# Shaping a nanobody against bacterial initiation factor IF-1

How do you grip a surface where oily side chains sit right beside charged ones? That is the problem on this face of IF-1, a small bacterial translation initiation factor. Its strands and loops mix leucine, isoleucine and valine with lysine, glutamate and aspartate, so a binder must cover the greasy parts without stranding a charge.

The target sequence: MTKEATIKVEGKVLEPLPNAMFRVELDNGHKVLAHVSGKMRMHFIKILPGDKVTLELSPYDLSKGRIVYRYK

The starting nanobody: QVQLQESGGGLVQPGGSLRLSCIASGRTFSIDIYGWFRQVPGKERTFVSGIIVSSGRPYYVNSVKGRFTISRDRAKNTVYLQMNSLKPEDTAVYYCAALVSSEKKLYWGQGTQVTVSS

The two are predicted to dock like this:
Amino acid sequence: MTKEATIKVEGKVLEPLPNAMFRVELDNGHKVLAHVSGKMRMHFIKILPGDKVTLELSPYDLSKGRIVYRYK
Amino acid sequence: QVQLQESGGGLVQPGGSLRLSCIASGRTFSIDIYGWFRQVPGKERTFVSGIIVSSGRPYYVNSVKGRFTISRDRAKNTVYLQMNSLKPEDTAVYYCAALVSSEKKLYWGQGTQVTVSS
């Protein structure tokens, strides 16, 4: 299957949530429920409140996503 | 830069229909996905429907499947939401959104009010 369009946005981590999820806020105030990508977990990257991140949003629900990069 | 302007909202009786339009301007060739969200005062903005620009593939939340239809006209840079069989719980401000992955940004319109009441 050919990959659908890439859906990346930037946001700021607000808080951790149960089950290794995070609430992330985009620059317009939109909040996304996100988990950390497996690649980031394999590299032991910790996510803290205030971190700037890149999210991959779900094309099925733009309020859900996956953290794929942490800026620092 | 992308700007979005919604239109087509209004007051309608339960069971009625409305067609929302959203015209995109600016760097519209960069838009990957159009979406519709809605917001009731005091609550967070929630996803309603989306459409992938390149394929035309639509997505809907379960509460609107079979009643709402999203479509787009690539030549006019316009996305539509046909809303049929409207219910009072559909009352909200409806926002158009455009995702531009190359900019890592989700753009928003200013919203259009839809009110469903008898």
């Amino acid at each position: 299957m050919t990959k659908e369009a890439t859906i990346k946005v930037e946001g700021k981590v607000l808080e951790p949530l149960p089950n290794a999820m995070f609430r992330v806020e985009l620059d317009n105030g939109h909040k996304v429920l996100a988990h950390v990508s497996g690649k980031m977990r394999m590299h032991f990257i910790k996510i803290l409140p205030g971190d700037k991140v890149t999210l991959e949003l779900s094309p099925y629900d733009l309020s859900k996503g996956r953290i794929v990069y942490r800026y620092k | 830069q992308v700007q979005l302007q919604e239109s087509g909202g209004g007051l309608v009786q339960p069971g009625g229909s409305l067609r929302l339009s959203c015209i995109a301007s600016g760097r519209t060739f960069s838009i990957d996905i159009y979406g519709w969200f809605r917001q009731v005062p005091g609550k967070e903005r929630t996803f309603v429907s989306g459409i992938i620009v390149s394929s035309g593939r639509p997505y809907y939340v379960n509460s609107v499947k079979g009643r709402f239809t999203i479509s787009r006209d690539r030549a006019k840079n316009t996305v539509y939401l046909q809303m049929n069989s409207l219910k009072p719980e559909d009352t909200a401000v409806y926002y158009c959104a455009a995702l531009v992955s190359s900019e890592k940004k989700l753009y928003w319109g200013q919203g259009t009010q839809v009110t469903v009441s008898s």

Nothing here is measured in a lab: every structure is computed, and each effect is called from a model's assessment of the interface. Residues are numbered sequentially along each chain, without an antibody numbering scheme. Each variant makes one change to the parent sequence, the best design so far. The first parent has no reliable pose on the target.

## L106F

The binder's Leu106, in CDR3, has no contacts we can trust, since the starting pose is uncertain. Think of L106F as a predicted upgrade to binding.

Phe106 packs against the target's Leu26, Asn28, His30 and Leu57, and its backbone hydrogen-bonds to Asn28. The broad ring probably fills this partly hydrophobic patch well enough to settle the pose. This variant becomes the parent sequence.

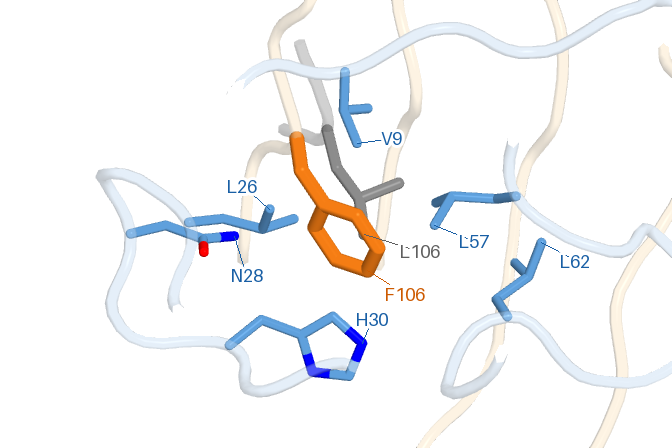
L106F near the target's Leu26, Asn28, His30 and Leu57, with the old side chain gray, the new one orange and target residues blue. Dashes in these pictures mark polar contacts in a single prediction; the discussion ignores those that don't recur across predictions.

## Y59K

The binder's Tyr59, in CDR2, hydrogen-bonds to the target's Glu4 and rests against its Pro59 and Tyr60. Placed in the parent sequence, Y59K shifts predicted binding unfavorably.

Lysine keeps only the Tyr60 contact. Elsewhere, the binder's Ile33 picks up the target's Pro59 and Ser101 picks up Ile7, but a thin, flexible chain seems a poor substitute for a flat ring. Tyr59 stays.

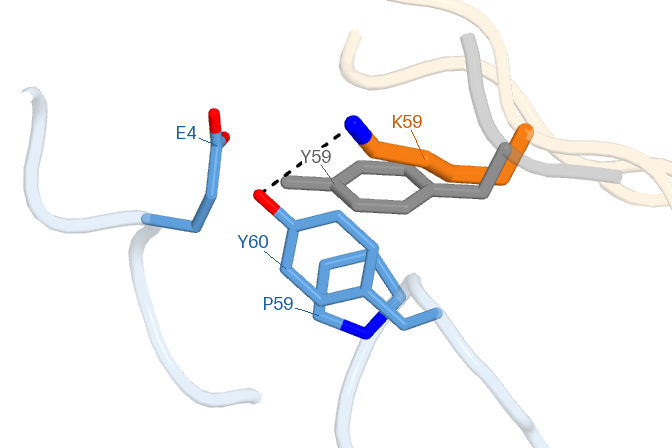
Y59K beside the target's Glu4, Pro59 and Tyr60.

## K104N

The binder's Lys104, in CDR3, lies along the target's Lys8, Val9 and Glu10. It makes both a salt bridge and a backbone-to-backbone hydrogen bond with Glu10, and hydrogen-bonds to Tyr71. If the binder takes on K104N, its engagement will likely be severely impaired.

The model can no longer place the nanobody with confidence. Asparagine is short and neutral, and presumably cannot span this stretch of strand. Lys104 stays.

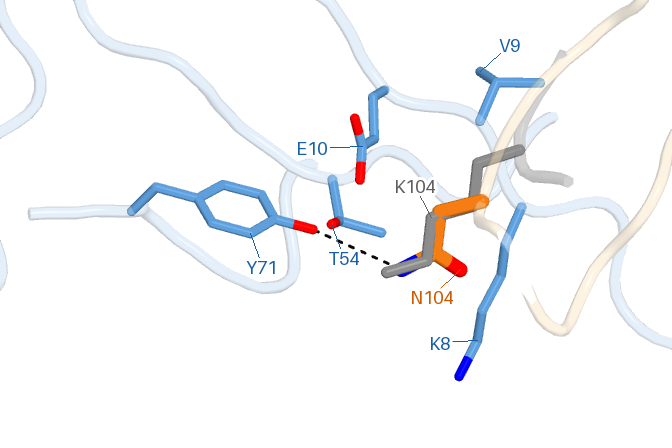
K104N with the target's Lys8, Val9, Glu10 and Tyr71.

## S55N

The binder's Ser55, in CDR2, only grazes the target's Thr2. S55N is predicted to render the binder no more or less sticky.

Asn55 makes no lasting contact, though the binder's Ser101 gains one with the target's Ile7. A small polar residue seems to have little to do at this rim. The parent sequence is unchanged.

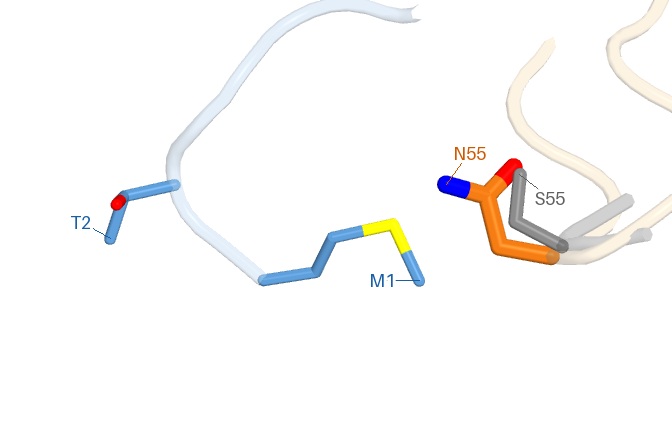
S55N near the target's Met1 and Thr2.

## K104W

This change again replaces the binder's Lys104, which lines the target strand from Lys8 to Glu10 and reaches Tyr71. With K104W, modelled binding comes out far weaker than for the parent sequence.

No dependable pose remains. Tryptophan offers plenty of surface, but its rigid, uncharged rings probably cannot follow the path of a slender chain. The change is dropped.

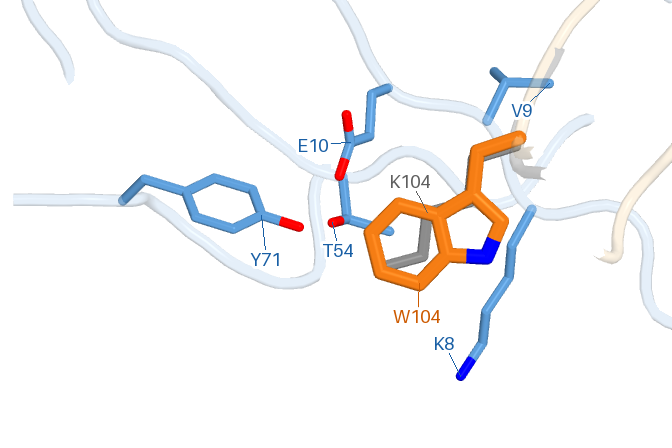
K104W against the target's Lys8, Val9, Glu10 and Tyr71.

## S55Y

Here a large aromatic replaces the binder's Ser55, which brushes the target's Thr2. Think of S55Y as a downgrade to predicted binding.

Tyr55 hydrogen-bonds to the backbone of the target's Lys3, and the binder's Ser101 gains a contact with Ile7. These gains do not explain the decline, but they show that an extra hydrogen bond need not improve a design. Ser55 stays.

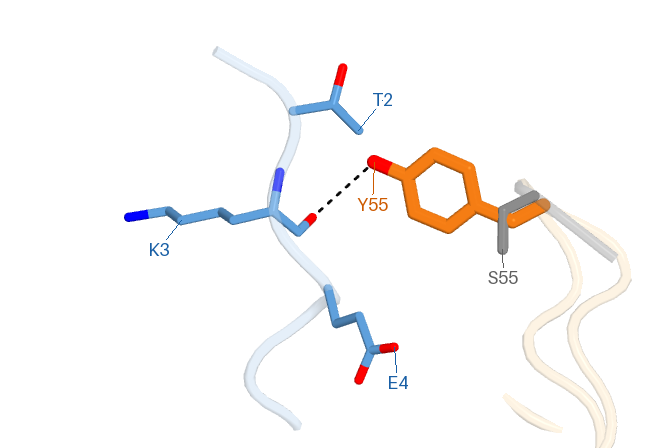
S55Y near the target's Thr2, Lys3 and Glu4.

## L99F

The binder's Leu99, in CDR3, nestles against the target's Ile7 and Leu62. In the parent sequence, L99F shifts computed binding sharply for the worse.

The pose becomes uncertain. Phenylalanine suits these oily neighbors chemically, so the likely trouble is a lack of room. The change is not kept.

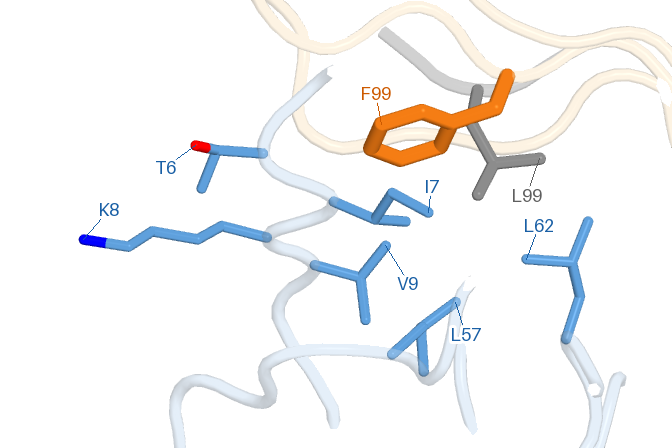
L99F among the target's Ile7, Leu57 and Leu62.

## Y59P

Proline takes the place of the binder's Tyr59, which touches the target's Glu4, Pro59 and Tyr60. If the binder takes on Y59P, its engagement will likely be impaired.

The new residue holds no steady target contact. The binder's Ile33, Val61 and Leu99 pick up the target's Leu62, Tyr60 and Leu57, respectively, but this apparently cannot make up for the missing aromatic ring. Tyr59 stays.

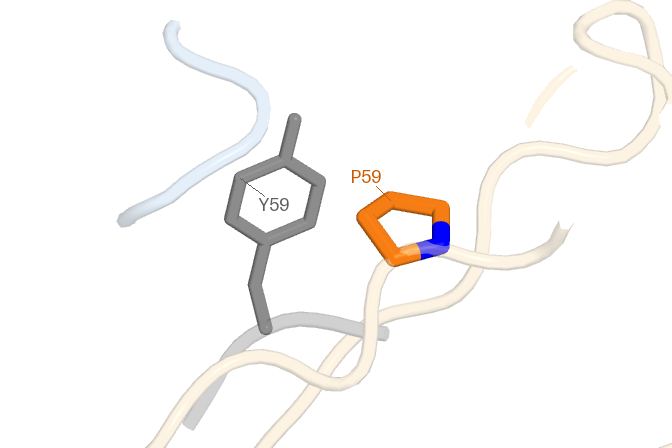
Y59P, with the old binder laid onto the new pose and no target residue close enough to draw.

## L99W

Tryptophan replaces the binder's Leu99 next to the target's Ile7 and Leu62. L99W is expected to make the binder much less sticky.

As with phenylalanine, the model finds no convincing arrangement, which strengthens the inference that this space is tight. The parent sequence stands.

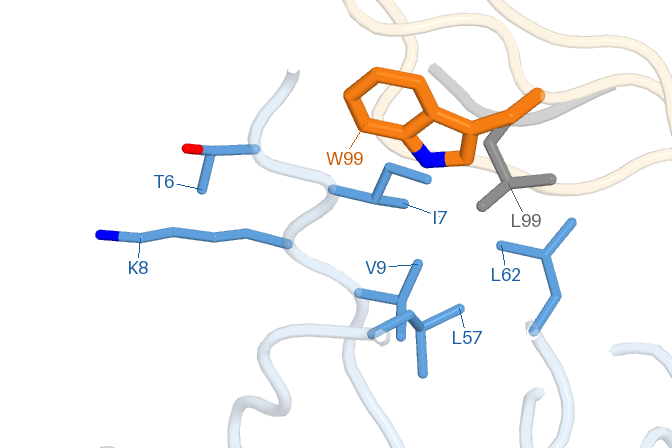
L99W among the target's Ile7, Leu57 and Leu62.

## K104R

Arginine replaces the binder's Lys104, the salt-bridge partner of the target's Glu10. With K104R, predicted binding comes out about equal to that of the parent sequence.

Arg104 keeps the packing from Lys8 to Glu10, the backbone bond with Glu10 and the hydrogen bond to Tyr71. It also packs and hydrogen-bonds with the target's Thr54, but loses the salt bridge and sits near the like charge of Lys8. A long, flexible, basic side chain seems to matter more than that particular ion pair. Lysine is retained.

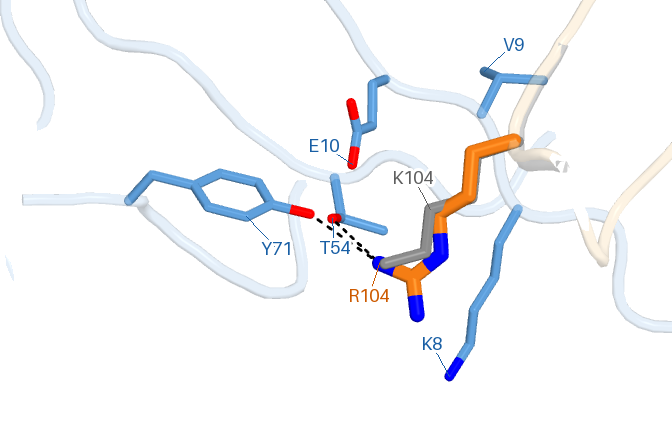
K104R with the target's Lys8, Val9, Glu10, Thr54 and Tyr71.

## V100E

The binder's Val100, in CDR3, makes only glancing contact with the target's Lys8. Think of V100E as an upgrade to modelled binding.

Glu100 hardly touches Lys8 either, and forms no salt bridge. The differences lie elsewhere: the binder's Ile33 gains the target's Leu62, Ser101 gains Ile7 and Phe106 gains Val9, while Trp108 loses a hydrogen bond to the backbone of Asn28. The loop may sit better, or feel a loose attraction to Lys8, but the contacts do not settle the cause. V100E joins L106F in the parent sequence.

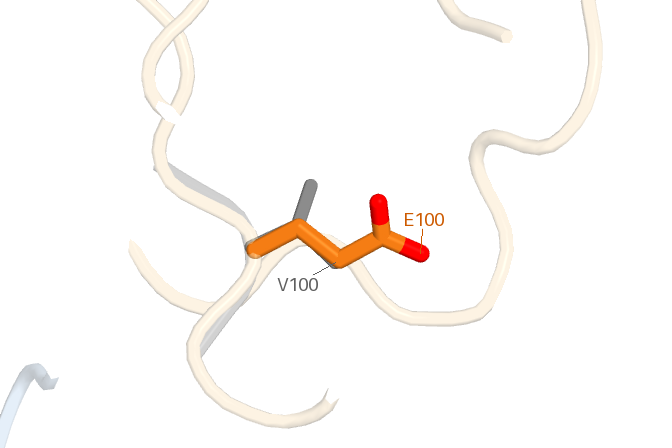
V100E, with no target residue near enough to be shown.

## I31T

The binder's Ile31, in CDR1, has no persistent contact with the target. Introduced into the parent sequence, I31T shifts predicted binding unfavorably.

Thr31 makes no steady contact either, so the contacts offer no explanation. An effect on the loop's own shape is possible. Ile31 stays.

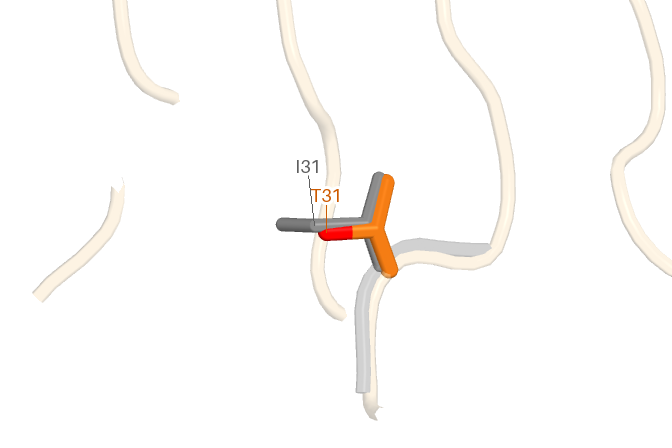
I31T, with no target residue close enough to draw.

## I33K

The binder's Ile33, also in CDR1, packs against the target's Ile7 and Leu62. If the binder takes on I33K, its engagement will likely be badly impaired.

The model loses confidence in the pose. Lysine would bring a charge between hydrophobic side chains, where shedding water is probably too costly. The change is discarded.

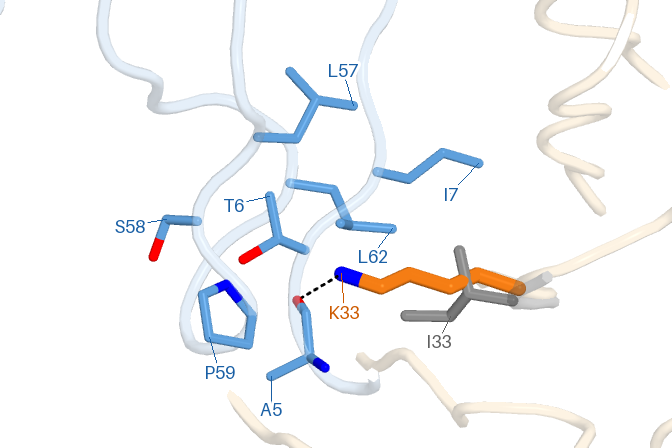
I33K near the target's Ile7, Pro59 and Leu62.

## Y59V

In the current parent sequence, the binder's Tyr59 packs on the target's Pro59 and Tyr60, without the earlier bond to Glu4. Y59V is predicted to leave the binder far less sticky.

Val59 touches only Tyr60. The binder's Asp32, Ile33 and Glu44 gain contacts with the target's Ile7, Pro59 and Lys31, respectively, while Lys104 loses Thr54 and its backbone bond with Glu10. Removing the ring may shift the whole nanobody. Tyr59 stays.

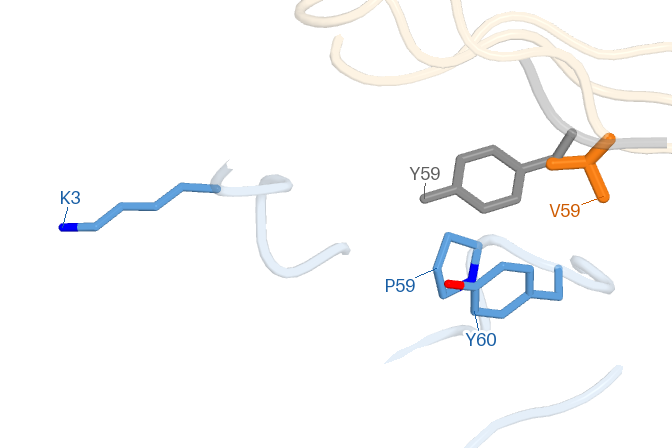
Y59V near the target's Lys3, Pro59 and Tyr60.

## K104P

The binder's Lys104 now packs on the target's Thr54 as well as Lys8, Val9 and Glu10, and still bonds to Glu10 and Tyr71. With K104P, computed binding comes out far weaker than for the parent sequence.

No trustworthy pose survives. Proline lacks lysine's reach, charge and backbone NH, so it probably disrupts both the packing and the backbone pairing. The change is dropped.

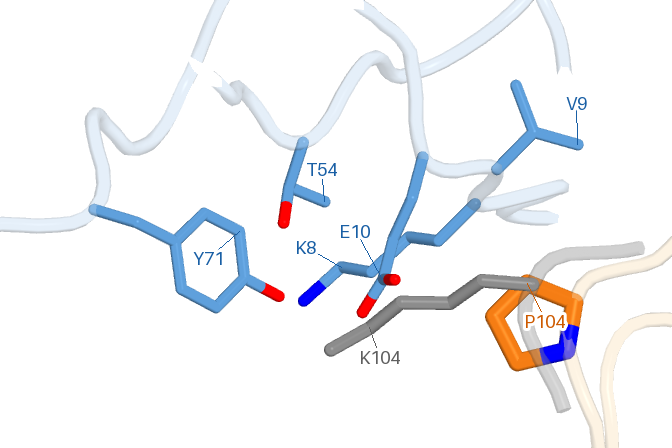
K104P with the target's Lys8, Val9, Glu10, Thr54 and Tyr71.

## L99V

The binder's Leu99 now touches the target's Ile7, Leu57 and Leu62. Think of L99V as a major upgrade to predicted binding.

Val99 packs only on Ile7. The binder's Ile33 gains the target's Pro59, while Ser101 loses Ile7 and Phe106 stops packing on Asn28. Given how phenylalanine and tryptophan fare here, a smaller side chain plausibly relieves crowding. Valine's preference for an extended backbone may also help. L99V enters the parent sequence.

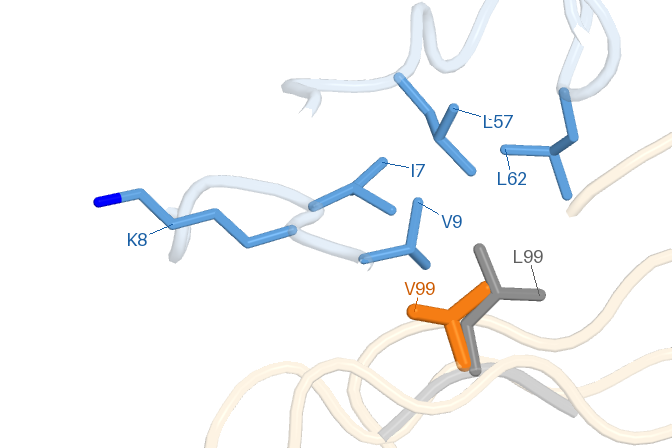
L99V among the target's Ile7, Leu57 and Leu62.

## Y59L

Leucine replaces the binder's Tyr59 against the target's Pro59 and Tyr60. In the new parent sequence, Y59L shifts modelled binding strongly in the unfavorable direction.

Leu59 keeps only Pro59. The binder's Arg57 gains a salt bridge with the target's Glu4 and Ser101 regains Ile7, but Ile33 loses Pro59. Hydrophobicity alone appears insufficient here, and Tyr59 stays.

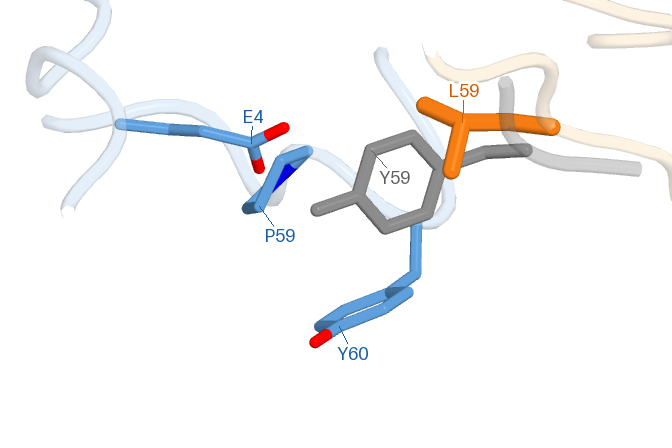
Y59L beside the target's Glu4, Pro59 and Tyr60.

## Y59F

This change removes just the hydroxyl from the binder's Tyr59, whose ring meets the target's Pro59 and Tyr60. If the binder takes on Y59F, its engagement will likely be preserved.

Phe59 keeps both contacts, and the binder's Arg57 adds a hydrogen bond to the target's Tyr60. The ring, then, seems to be what counts. With no clear gain, the parent sequence keeps tyrosine.

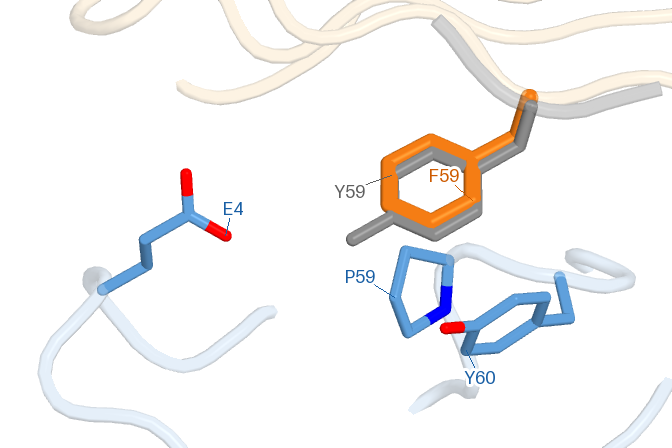
Y59F beside the target's Glu4, Pro59 and Tyr60.

## S101L

The binder's Ser101, in CDR3, hydrogen-bonds to the backbone of the target's Thr6 and Lys8, and packs against Lys8. S101L is expected to render the binder much less sticky.

The model cannot settle on a pose. Leucine has no hydroxyl to offer that backbone, and is probably too bulky for so close an approach. Ser101 stays.

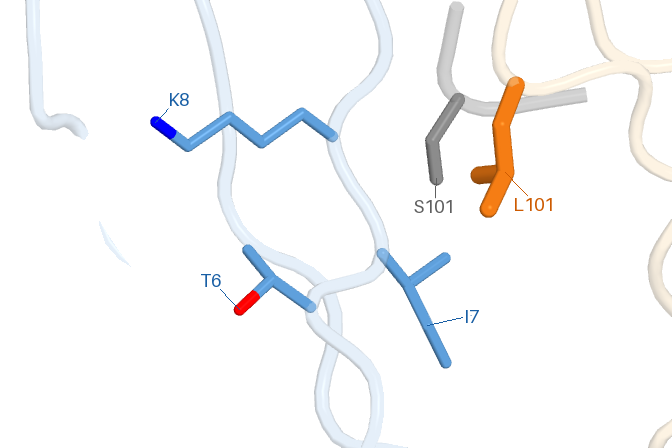
S101L next to the target's Thr6, Ile7 and Lys8.

## What IF-1 wants from a binder

The best design carries L106F, V100E and L99V. It has a confidently modelled interface and far better predicted binding than the start.

Its sequence: QVQLQESGGGLVQPGGSLRLSCIASGRTFSIDIYGWFRQVPGKERTFVSGIIVSSGRPYYVNSVKGRFTISRDRAKNTVYLQMNSLKPEDTAVYYCAAVESSEKKFYWGQGTQVTVSS

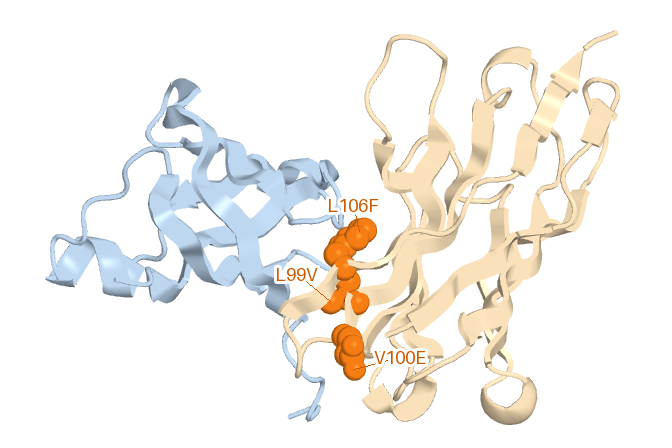
The final complex, with the target pale blue, the binder pale orange and the side chains that differ from the start as orange spheres.

The predictions favor a CDR3 that follows the target's strand from Thr6 to Glu10. That calls for a small hydrogen-bonding serine at binder position 101, and a long lysine or arginine at 104 whose backbone pairs with Glu10. Glutamate is preferred to valine at 100, for reasons that remain unclear.

The hydrophobic contacts appear to need careful sizing. The model favors phenylalanine at binder position 106 against the target's Val9, Leu26, His30 and Leu57, compact valine at 99 against Ile7, and isoleucine at 33 against Ile7, Pro59 and Leu62. Binder position 59 wants an aromatic ring, tyrosine or phenylalanine, over the target's Pro59 and Tyr60.

Several untested binder residues complete the modelled interface. The framework's Phe37, Phe47 and Trp108 together cover the target's Asn28, His30 and Tyr60 to Leu62, and Lys105 in CDR3 forms a salt bridge with Asp27.

On the binder, the predictions argue against aromatics at 99, a bulky hydrophobe at 101, lysine at 33, non-aromatic residues at 59, and short or rigid ones at 104. Even at the margins, tyrosine at 55 and threonine at 31 are disfavored. Throughout, a close fit seems to count for more than added contacts.